# Reading a nanobody's grip on a Streptomyces I36 inhibitor, one mutant at a time

The target is a peptidase inhibitor family I36 protein from unclassified Streptomyces, and the binder is a nanobody. Residues are numbered sequentially along each chain, not by an antibody scheme.

Target sequence: MRKFWPMVAVGMAAAFLPVAAPQTTAAQELCPPGKFCLFENSNGRGHWASYTSATADVRRQGLTAARADLNASKHAWCLWSQPNYKGTKKVLPRSNQGLHNLGGSFLSAASASTPLC

Starting nanobody, the first template: QVQLQESGGGLVMTGGSLRLSCAVSGRTSSIAFMAWFRQAPGKEREFVSGMGWLFGSTYSADSVKDRFTISRDKTKNTVYLQMNSLKPEDTAVYYCAAISRDRTGNADLPETYNYWGQGTQVTVSS

Structure prediction before any mutation:
């Protein structure tokens, strides 16, 4: 089996296109320290809200659904696909340092510090 | 309290450049996010470009992201909007605005912002 490395004459002056820095959303800036934040869009755009203990319905804060989180709190959190802590449950570990895509749509949440989670 | 004052507006030819400044004073430690909005005659205020106060992360509206750059001079508490390749449709009053910490909302929407400057006129002529 022959490995082939094509020898290409190196042209002068390939312009270096800088690698774009990761496009940061404002999510890290908007989520207060110590809070759990939920974002309407998986990229962190759109409505966001912050929480300390629980929400029965994220739509009360203007989100159509939660599709990303940023956990600046000290607790794990549970999310549910329906309001009032019903439907499919997802457990998020304590703390993350960046915006996390939830991989779905969620309508309620509770901190592990509460009996709901 | 936070006070915002824009400057640097004026008349410029199509294809030209301007830099807007927003002087920020008062309790600047309470700011989480700052943005430029603009309002053309007969239109609603629209988001242009925004920047996080602590870490300096930025994003811009798609219509301007290749031409406008928001930046900050930390030593002067001044936020800038560098506007390049200006077009007549960029003609508007430009506003500097800020979100205080612990608010929720949508950073693209003017109602999320609780501090506003007075505005500066930018006119792009052909």
């Amino acid at each position: 089996m022959r490995k082939f490395w094509p020898m290409v004459a190196v042209g002068m002056a390939a312009a270096f296109l800088p690698v774009a820095a990761p496009q940061t959303t404002a999510a890290q800036e908007l989520c207060p320290p110590g809070k759990f934040c939920l974002f309407e869009n998986s990229n962190g755009r759109g409505h966001w809200a912050s929480y300390t203990s629980a929400t029965a319905d994220v739509r009360r804060q203007g989100l159509t659904a939660a599709r990303a989180d940023l956990n600046a709190s000290k607790h794990a959190w549970c999310l549910w696909s329906q309001p009032n802590y019903k439907g499919t449950k997802k457990v998020l570990p304590r703390s993350n340092q960046g915006l996390h895509n939830l991989g779905g749509s969620f309508l309620s949440a509770a901190s592990a510090s509460t009996p709901l989670c | 309290q936070v006070q915002l004052q824009e400057s640097g507006g004026g008349l410029v030819m199509t294809g030209g450049s301007l830099r807007l400044s927003c002087a920020v004073s008062g309790r600047t430690s309470s700011i989480a996010f700052m943005a430029w909005f603009r309002q053309a005659p007969g239109k609603e205020r629209e988001f242009v470009s925004g920047m996080g106060w602590l870490f300096g992360s930025t994003y811009s509206a798609d219509s301007v992201k290749d031409r406008f750059t928001i930046s900050r001079d930390k030593t002067k508490n001044t936020v800038y909007l560098q506007m390049n390749s200006l077009k007549p449709e960029d003609t508007a009053v430009y506003y500097c605005a800020a979100i205080s910490r612990d608010r929720t909302g949508n950073a693209d929407l003017p109602e999320t912002y609780n501090y506003w400057g007075q505005g500066t006129q930018v006119t792009v002529s052909s």

Structures and binding effects alike are computed, not measured: each verdict rests on how a structure prediction model judged the interface.

## CDR1, CDR3 and the Trp48 strand

Q: Is binding lost with Gly52 to Asp and Gly105 to Asp together?

A: Yes, binding is predicted to fall sharply, so the template stays as it is. There, Gly52 in CDR2 only grazes the target's Glu29, while Gly105 in CDR3 pairs backbone to backbone with the target's Trp48. For the mutant, the model finds no placement it trusts, so there are no new contacts to read. One plausible problem is that Asp52 brings a negative charge towards Glu29, which is also negative. The mutations came together, so neither can be blamed alone.

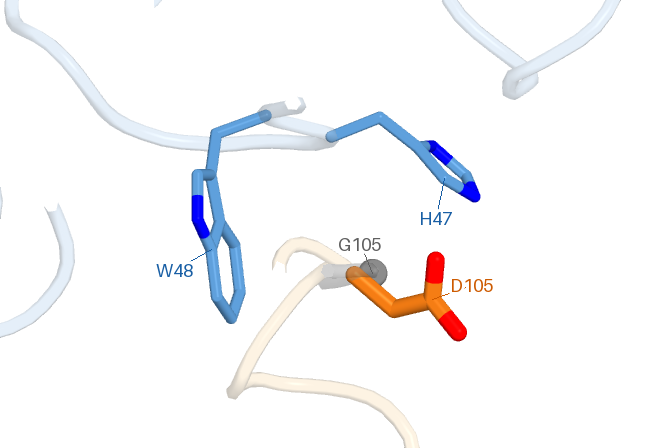
Gly105 to Asp near the target's His47 and Trp48, laid onto the earlier design's pose, with the old side chain gray, the new one orange and the target's residues blue. Here and below, any dashes link polar atoms that lie close in one sampled model; the text goes by what most predictions agree on, which may be fewer bonds.

Q: quick q: do Phe33 to Met and Arg103 to Ile make the binder bind the target better?

A: No, the mutant is predicted to bind far worse, and the template is kept. Phe33, in CDR1, rests against the target's Ala26 and Leu30. Arg103, in CDR3, has only slight contact with Trp48. With both changed, the model no longer settles on a reliable pose. Met is still hydrophobic but lacks the flat aromatic ring, which may matter against Ala26 and Leu30. That is a guess, since Arg103 changed too.

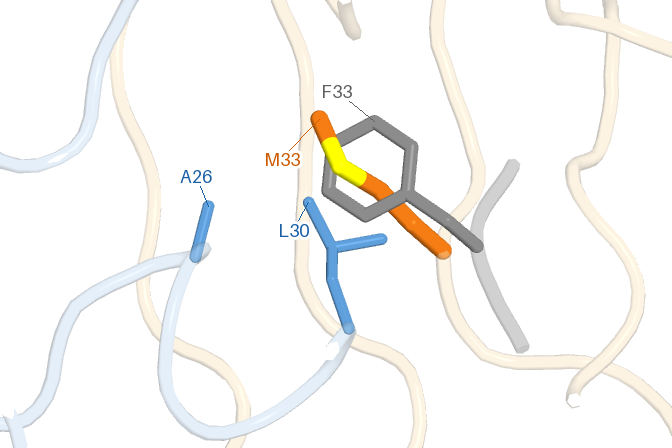
Phe33 to Met, with the target's Ala26 and Leu30.

Q: Should I expect Thr104 to Gln to boost binding?

A: Yes, a boost is predicted, and this mutant becomes the new template. Thr104, in CDR3, packs against the target's Ala49. Gln104 covers both Trp48 and Ala49, and its side chain also hydrogen bonds to the backbone of Ser50. The likely reason is reach: Gln is longer than Thr and ends in a polar amide. As the only mutation here, it gets the credit.

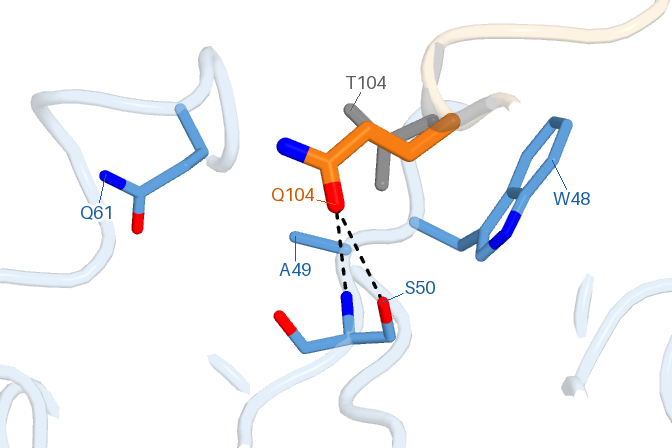
Thr104 to Gln, with the target's Trp48, Ala49, Ser50 and Gln61.

Q: Please excuse the basic question, but what do Tyr59 to Glu and Gly105 to Val do to affinity for the target?

A: They reduce it, by a wide margin in the prediction, and the Gln104 template stands. Tyr59, in CDR2, packs on the target's Ala26 and Arg45, and Gly105 makes its backbone pairing with Trp48. The mutant has no dependable pose. Glu59 could in principle attract the positive Arg45, but it gives up an aromatic ring, while Val105 adds bulk where there was no side chain. Either change could be responsible.

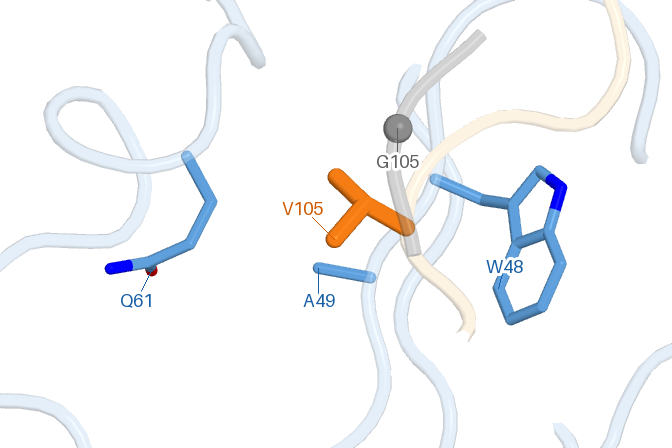
Gly105 to Val, with the target's Trp48, Ala49 and Gln61.

## The Arg45 loop and its neighbours

Q: True or false: Leu54 to Thr, Gly56 to Leu and Asp108 to Glu would together cost the binder some of its binding to the target?

A: False; the mutant is predicted to gain binding, and it becomes the template. In CDR2, residue 54 keeps its backbone hydrogen bond to the target's Glu29. Residue 56 loses its own and now only skims Glu29, and Ser57 loses a backbone hydrogen bond there as well. In CDR3, Glu108 keeps the salt bridge that Asp108 made with the target's Arg45, as expected when one acid replaces another. These contacts show more loss than gain, so they don't explain the improvement, and no single mutation can claim it.

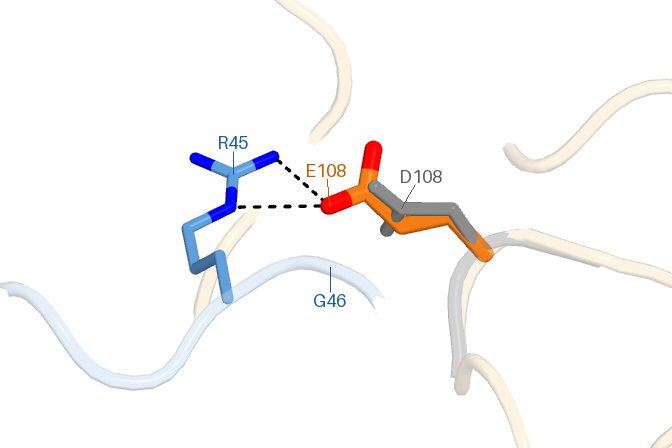
Asp108 to Glu, with the target's Arg45 and Gly46.

Q: Is binding lost with Gln104 to Gly?

A: Yes, binding is predicted to decline, and the template keeps Gln104. That residue packs on the target's Trp48 and Ala49 and hydrogen bonds to the backbone of Ser50. Gly104 has no side chain to do either, and is left with a faint touch on Trp48 and Ala49. Over in CDR2, the Ser57 side chain also loses a hydrogen bond to the backbone of Thr24. The result agrees with the earlier gain from Thr to Gln: a side chain with reach appears useful here.

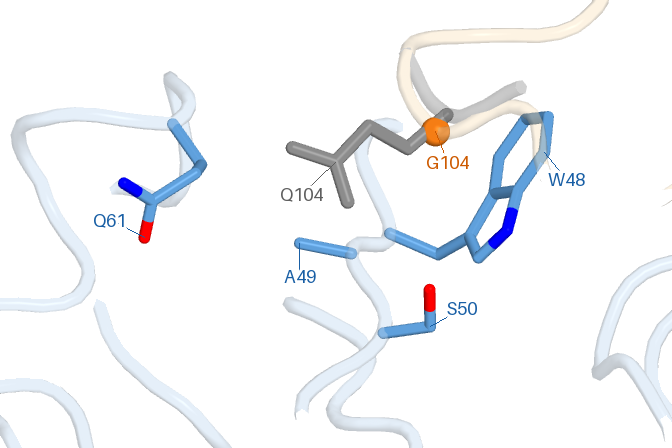
Gln104 to Gly, with the target's Trp48, Ala49, Ser50 and Gln61.

Q: quick q: does Gly105 to Ile make the binder bind the target better?

A: No, it is predicted to bind far worse, and the template is unchanged. Gly105 sits where the CDR3 backbone pairs with the backbone of the target's Trp48. With Ile there, the model can't place the binder with any confidence. This time the position is tested alone, so the loss belongs to this mutation. A bulky side chain probably crowds a spot where the two backbones need to come close.

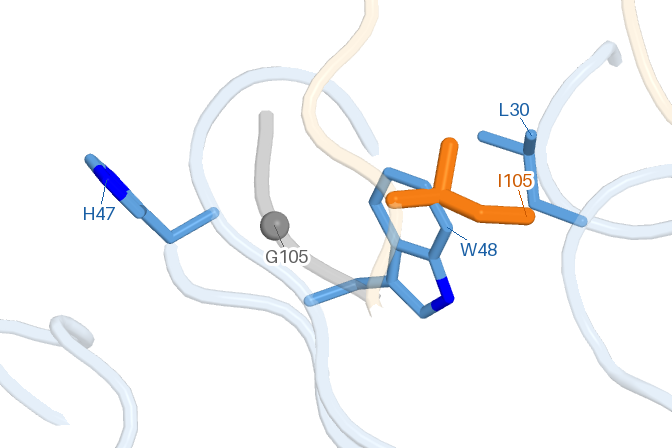
Gly105 to Ile near the target's Leu30, His47 and Trp48, laid onto the earlier design's pose.

Q: Should I expect Asn106 to Gln to boost binding?

A: No, expect a steep decline, according to the prediction. The template keeps Asn106, which packs on the target's Gly46 and His47 from CDR3. The Gln106 mutant has no pose the model trusts. Both side chains end in the same amide, and Gln is simply one carbon longer, so size is the natural suspect. It seems that this pocket of contact has little room to spare.

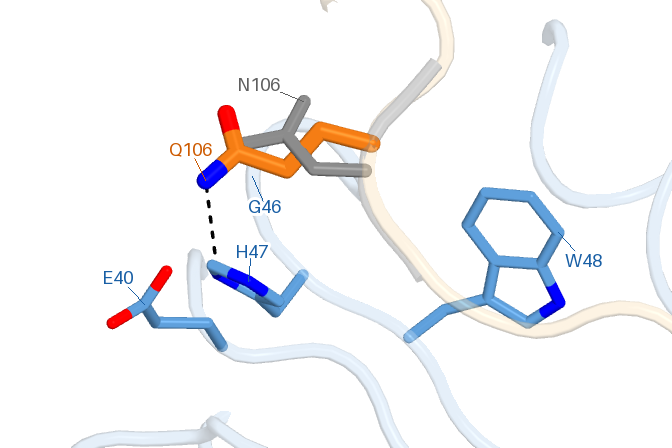
Asn106 to Gln, with the target's Glu40, Gly46, His47 and Trp48.

## CDR2 along the Thr25 to Glu29 helix

Q: Please excuse the basic question, but what do Thr54 to Ser and Ser57 to Asn do to affinity for the target?

A: They leave it about where it was, by prediction, so the template is not replaced. Ser54 keeps the backbone hydrogen bond to the target's Glu29. Ser57 packs on Thr25 and hydrogen bonds through its side chain to the backbone of Thr24; Asn57 gives up that bond but packs on Thr24, Thr25 and Ala26. Phe55 loses its packing on Thr24. The wider packing may roughly offset what is lost.

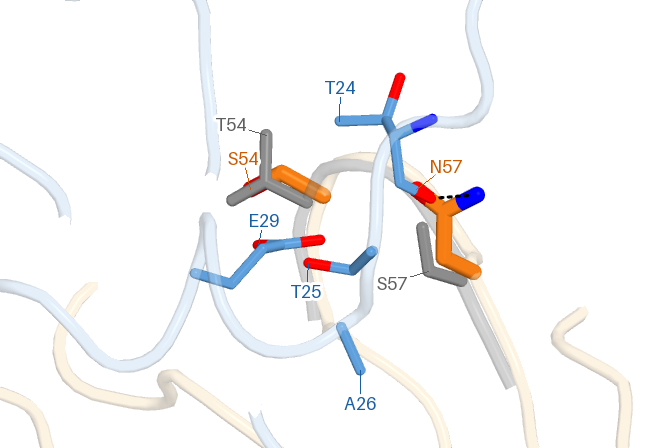
Ser57 to Asn and Thr54 to Ser, with the target's Thr24, Thr25, Ala26 and Glu29.

Q: True or false: Phe55 to Asn and Thr58 to Ser would cost the binder some of its binding to the target?

A: False; a gain in binding is predicted, and this mutant is the new template. Phe55 packs on the target's Thr24, Gln28 and Glu29. Asn55 packs on Thr25 instead, and its side chain hydrogen bonds to the Thr25 backbone. The backbone hydrogen bond from position 55 to Glu29 survives. Ser58 lightly touches Pro22, Gln23 and Ala26, where Thr58 had no steady contact.

Nearby, the Thr54 side chain gains a hydrogen bond to Glu29, Ser57 adds packing on Ala26, and Tyr59 adds packing on Gln23. Ser57 does lose its bond to the Thr24 backbone. A polar side chain plausibly suits this polar stretch better than Phe, though the two mutations share the credit.

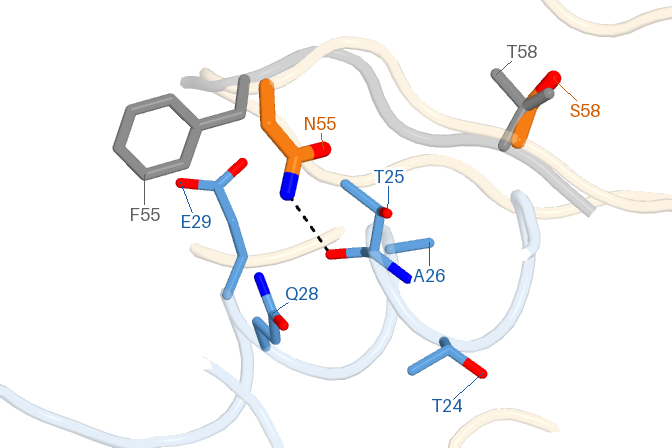
Phe55 to Asn and Thr58 to Ser, with the target's Thr24, Thr25, Ala26, Gln28 and Glu29.

Q: Is binding lost with Phe33 to Pro, Ser57 to Asn and Ser58 to Phe combined?

A: Yes, a large loss is predicted, and the template holds. Pro33 still packs on the target's Leu30 but not on Ala26. Ser57, which packs on Thr25 and Ala26 and hydrogen bonds to the Pro22 backbone, becomes an Asn with no steady contact. Phe58 packs on Ala26, Glu29 and Leu30.

The whole pose shifts. Gly52 and Trp53 pick up backbone hydrogen bonds to Glu29, and Trp53 packs on Leu30, but Asn55 loses its hold on Thr25 and Tyr59 its packing on Gln23. Bulky Phe58 may be what displaces the loop, though three changes at once leave that open.

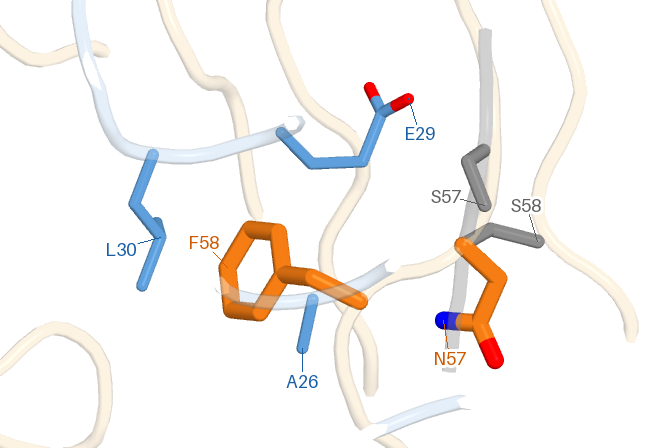
Ser58 to Phe and Ser57 to Asn, with the target's Ala26, Glu29 and Leu30, the old binder laid onto the new pose.

## Charged and polar contacts in CDR3 and CDR2

Q: quick q: do Arg101 to Tyr, Asn106 to Gln and Ala107 to Arg make the binder bind the target better?

A: No, binding is predicted to be far worse, with no reliable pose, so the template remains. In it, Arg101 forms a salt bridge with the target's Glu29, Asn106 packs on Gly46 and His47, and Ala107 lightly touches Leu30, Gly46 and Trp48. Tyr101 can't replace the positive charge that pairs with Glu29. Still, Asn106 to Gln was damaging by itself, so this mutant can't tell us how much the other two matter.

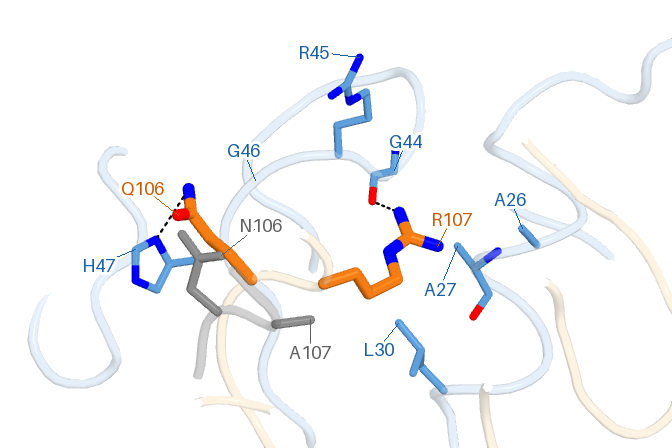
Ala107 to Arg and Asn106 to Gln, with the target's Ala26, Ala27, Leu30, Gly44, Arg45, Gly46 and His47.

Q: Should I expect Asn55 to His and Leu109 to Thr to boost binding?

A: No, expect a large decline, again by prediction, and no change of template. His55 keeps the backbone hydrogen bond to the target's Glu29 and packs on that residue, but it loses both the packing on Thr25 and the side-chain hydrogen bond to the Thr25 backbone. In CDR3, Leu109's slight contact with His47 disappears. Losing the Thr25 contacts is the more visible change, though it may not be the whole story.

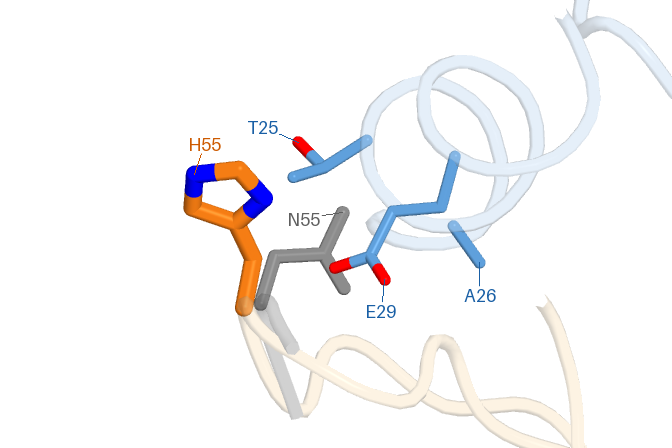
Asn55 to His, with the target's Thr25, Ala26 and Glu29.

Q: Please excuse the basic question, but what do Asn55 to Leu, Ser57 to Gly and Glu108 to Arg do to affinity for the target?

A: They reduce it severely in the prediction, and the template carries on. Three sets of contacts are at stake: Asn55 on the target's Thr25 and Glu29, Ser57 on Pro22, Thr25 and Ala26, and the Glu108 salt bridge with Arg45. The mutant has no trustworthy pose. Arg108 would set positive against positive at Arg45, a likely source of trouble, but the other two changes could contribute as well.

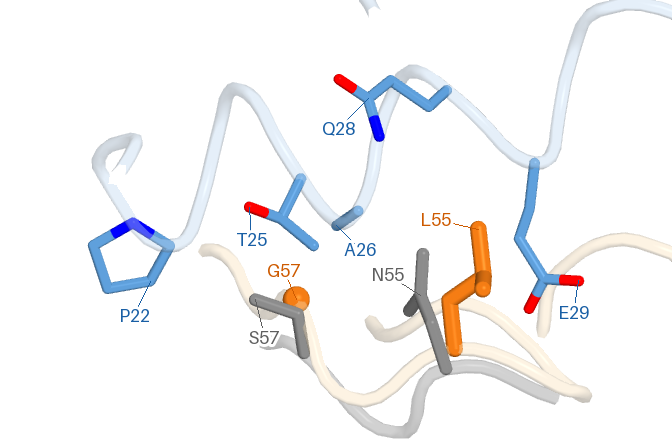
Asn55 to Leu and Ser57 to Gly near the target's Pro22, Thr25, Ala26, Gln28 and Glu29, laid onto the earlier design's pose.

## Tyr59, Ser58 and the CDR3 glycine

Q: True or false: Ala32 to Tyr and Tyr59 to Trp would cost the binder some of its binding to the target?

A: True, some binding is predicted to be lost, and the template stays. In CDR1, Ala32 barely reaches the target's Glu29, while Tyr32 packs on the target's Pro32 and Pro33. Trp59 still packs on Gln23 and Ala26 but drops Arg45. Elsewhere, the Thr54 side chain loses its hydrogen bond to Glu29, and Ile99 its packing on Trp48. The new proline contacts evidently don't make up for these losses, and the two mutations can't be separated.

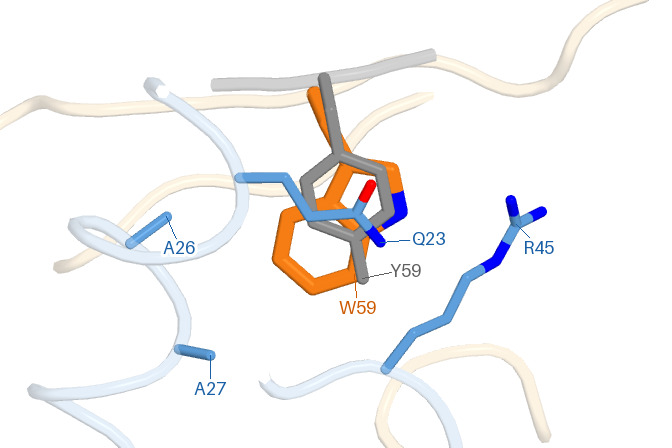
Tyr59 to Trp, with the target's Gln23, Ala26, Ala27 and Arg45.

Q: Is binding lost with Ser58 to Ile and Gly105 to Arg?

A: Yes, binding is predicted to drop steeply, and the template is retained. Ser58 has only light contact with the target's Pro22, Gln23 and Ala26, whereas Gly105 holds the backbone pairing with Trp48. No confident placement emerges for the mutant. Arg is long and charged where Gly has no side chain, so crowding at 105 is a fair inference, with Ile58 as a possible accomplice.

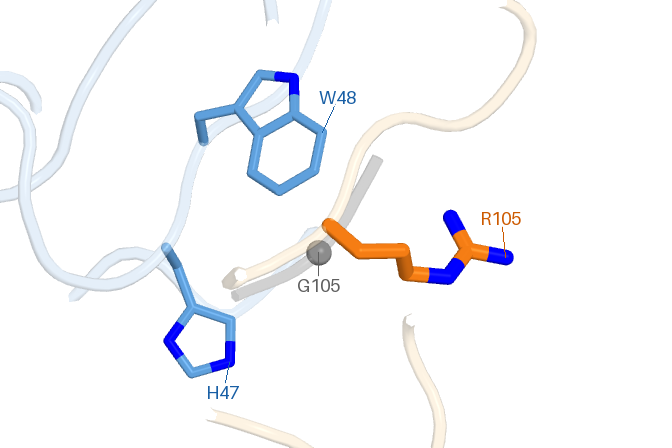
Gly105 to Arg near the target's His47 and Trp48, laid onto the earlier design's pose.

Q: quick q: do Asn55 to Thr, Arg103 to Asn and Gly105 to Glu make the binder bind the target better?

A: No, far weaker binding is predicted, and the template is untouched. Asn55 is the residue that bonds to the target's Thr25 backbone, Arg103 just grazes Trp48, and Gly105 pairs with Trp48. The model offers no pose to trust. Glu105 again puts a side chain where the template has none, which may be enough to spoil the fit, but the mutant doesn't isolate it.

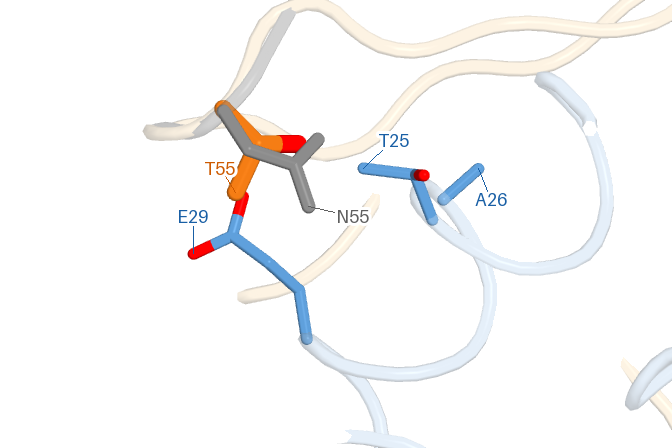
Asn55 to Thr near the target's Thr25, Ala26 and Glu29, laid onto the earlier design's pose.

## The whole interface

The best design overall is the template that came from Phe55 to Asn and Thr58 to Ser. It also carries Thr104 to Gln, Leu54 to Thr, Gly56 to Leu and Asp108 to Glu, and it is predicted to bind far better than the starting nanobody.

Final design: QVQLQESGGGLVMTGGSLRLSCAVSGRTSSIAFMAWFRQAPGKEREFVSGMGWTNLSSYSADSVKDRFTISRDKTKNTVYLQMNSLKPEDTAVYYCAAISRDRQGNAELPETYNYWGQGTQVTVSS

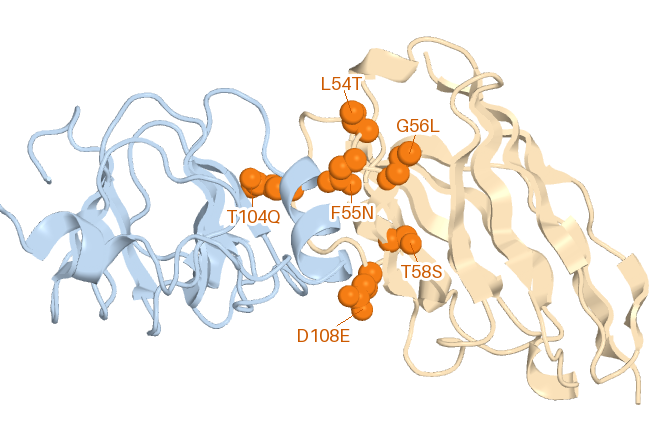
The whole final complex, with the target pale blue, the binder pale orange and the side chains that differ from the start shown as orange spheres.

## What this target wants from a binder

The predictions favor a CDR3 that lies close to the target's Trp48 strand. Keep Gly at 105: every replacement tried did badly, and Ile did so alone. Keep Asn at 106, since even Gln, one carbon longer, was costly by itself. At 104, a longer polar side chain is preferred, with Gln ahead of both Thr and Gly.

Charges should match. The target's Arg45 calls for an acid at 108; Asp and Glu both make the salt bridge, and the mutant with Arg there failed, though in company. The target's Glu29 pairs with Arg101, which looks worth keeping, but that position was never tested alone.

Along the helix, Asn at 55 appears to suit Thr25 and Glu29. Phe was in a weaker design, and the mutants with His, Leu or Thr fell well short, always alongside other changes. Position 54 tolerates Thr or Ser. A small Ser at 58 seems safer than bulky Phe or Ile, again with that caveat.

Finally, aromatic side chains look right at 33, against Ala26 and Leu30, and at 59, against Ala26 and Arg45. No substitute tried at either place helped, though none was tried alone. Above all, avoid adding bulk at 105 or 106, and avoid placing like charges opposite Glu29 or Arg45.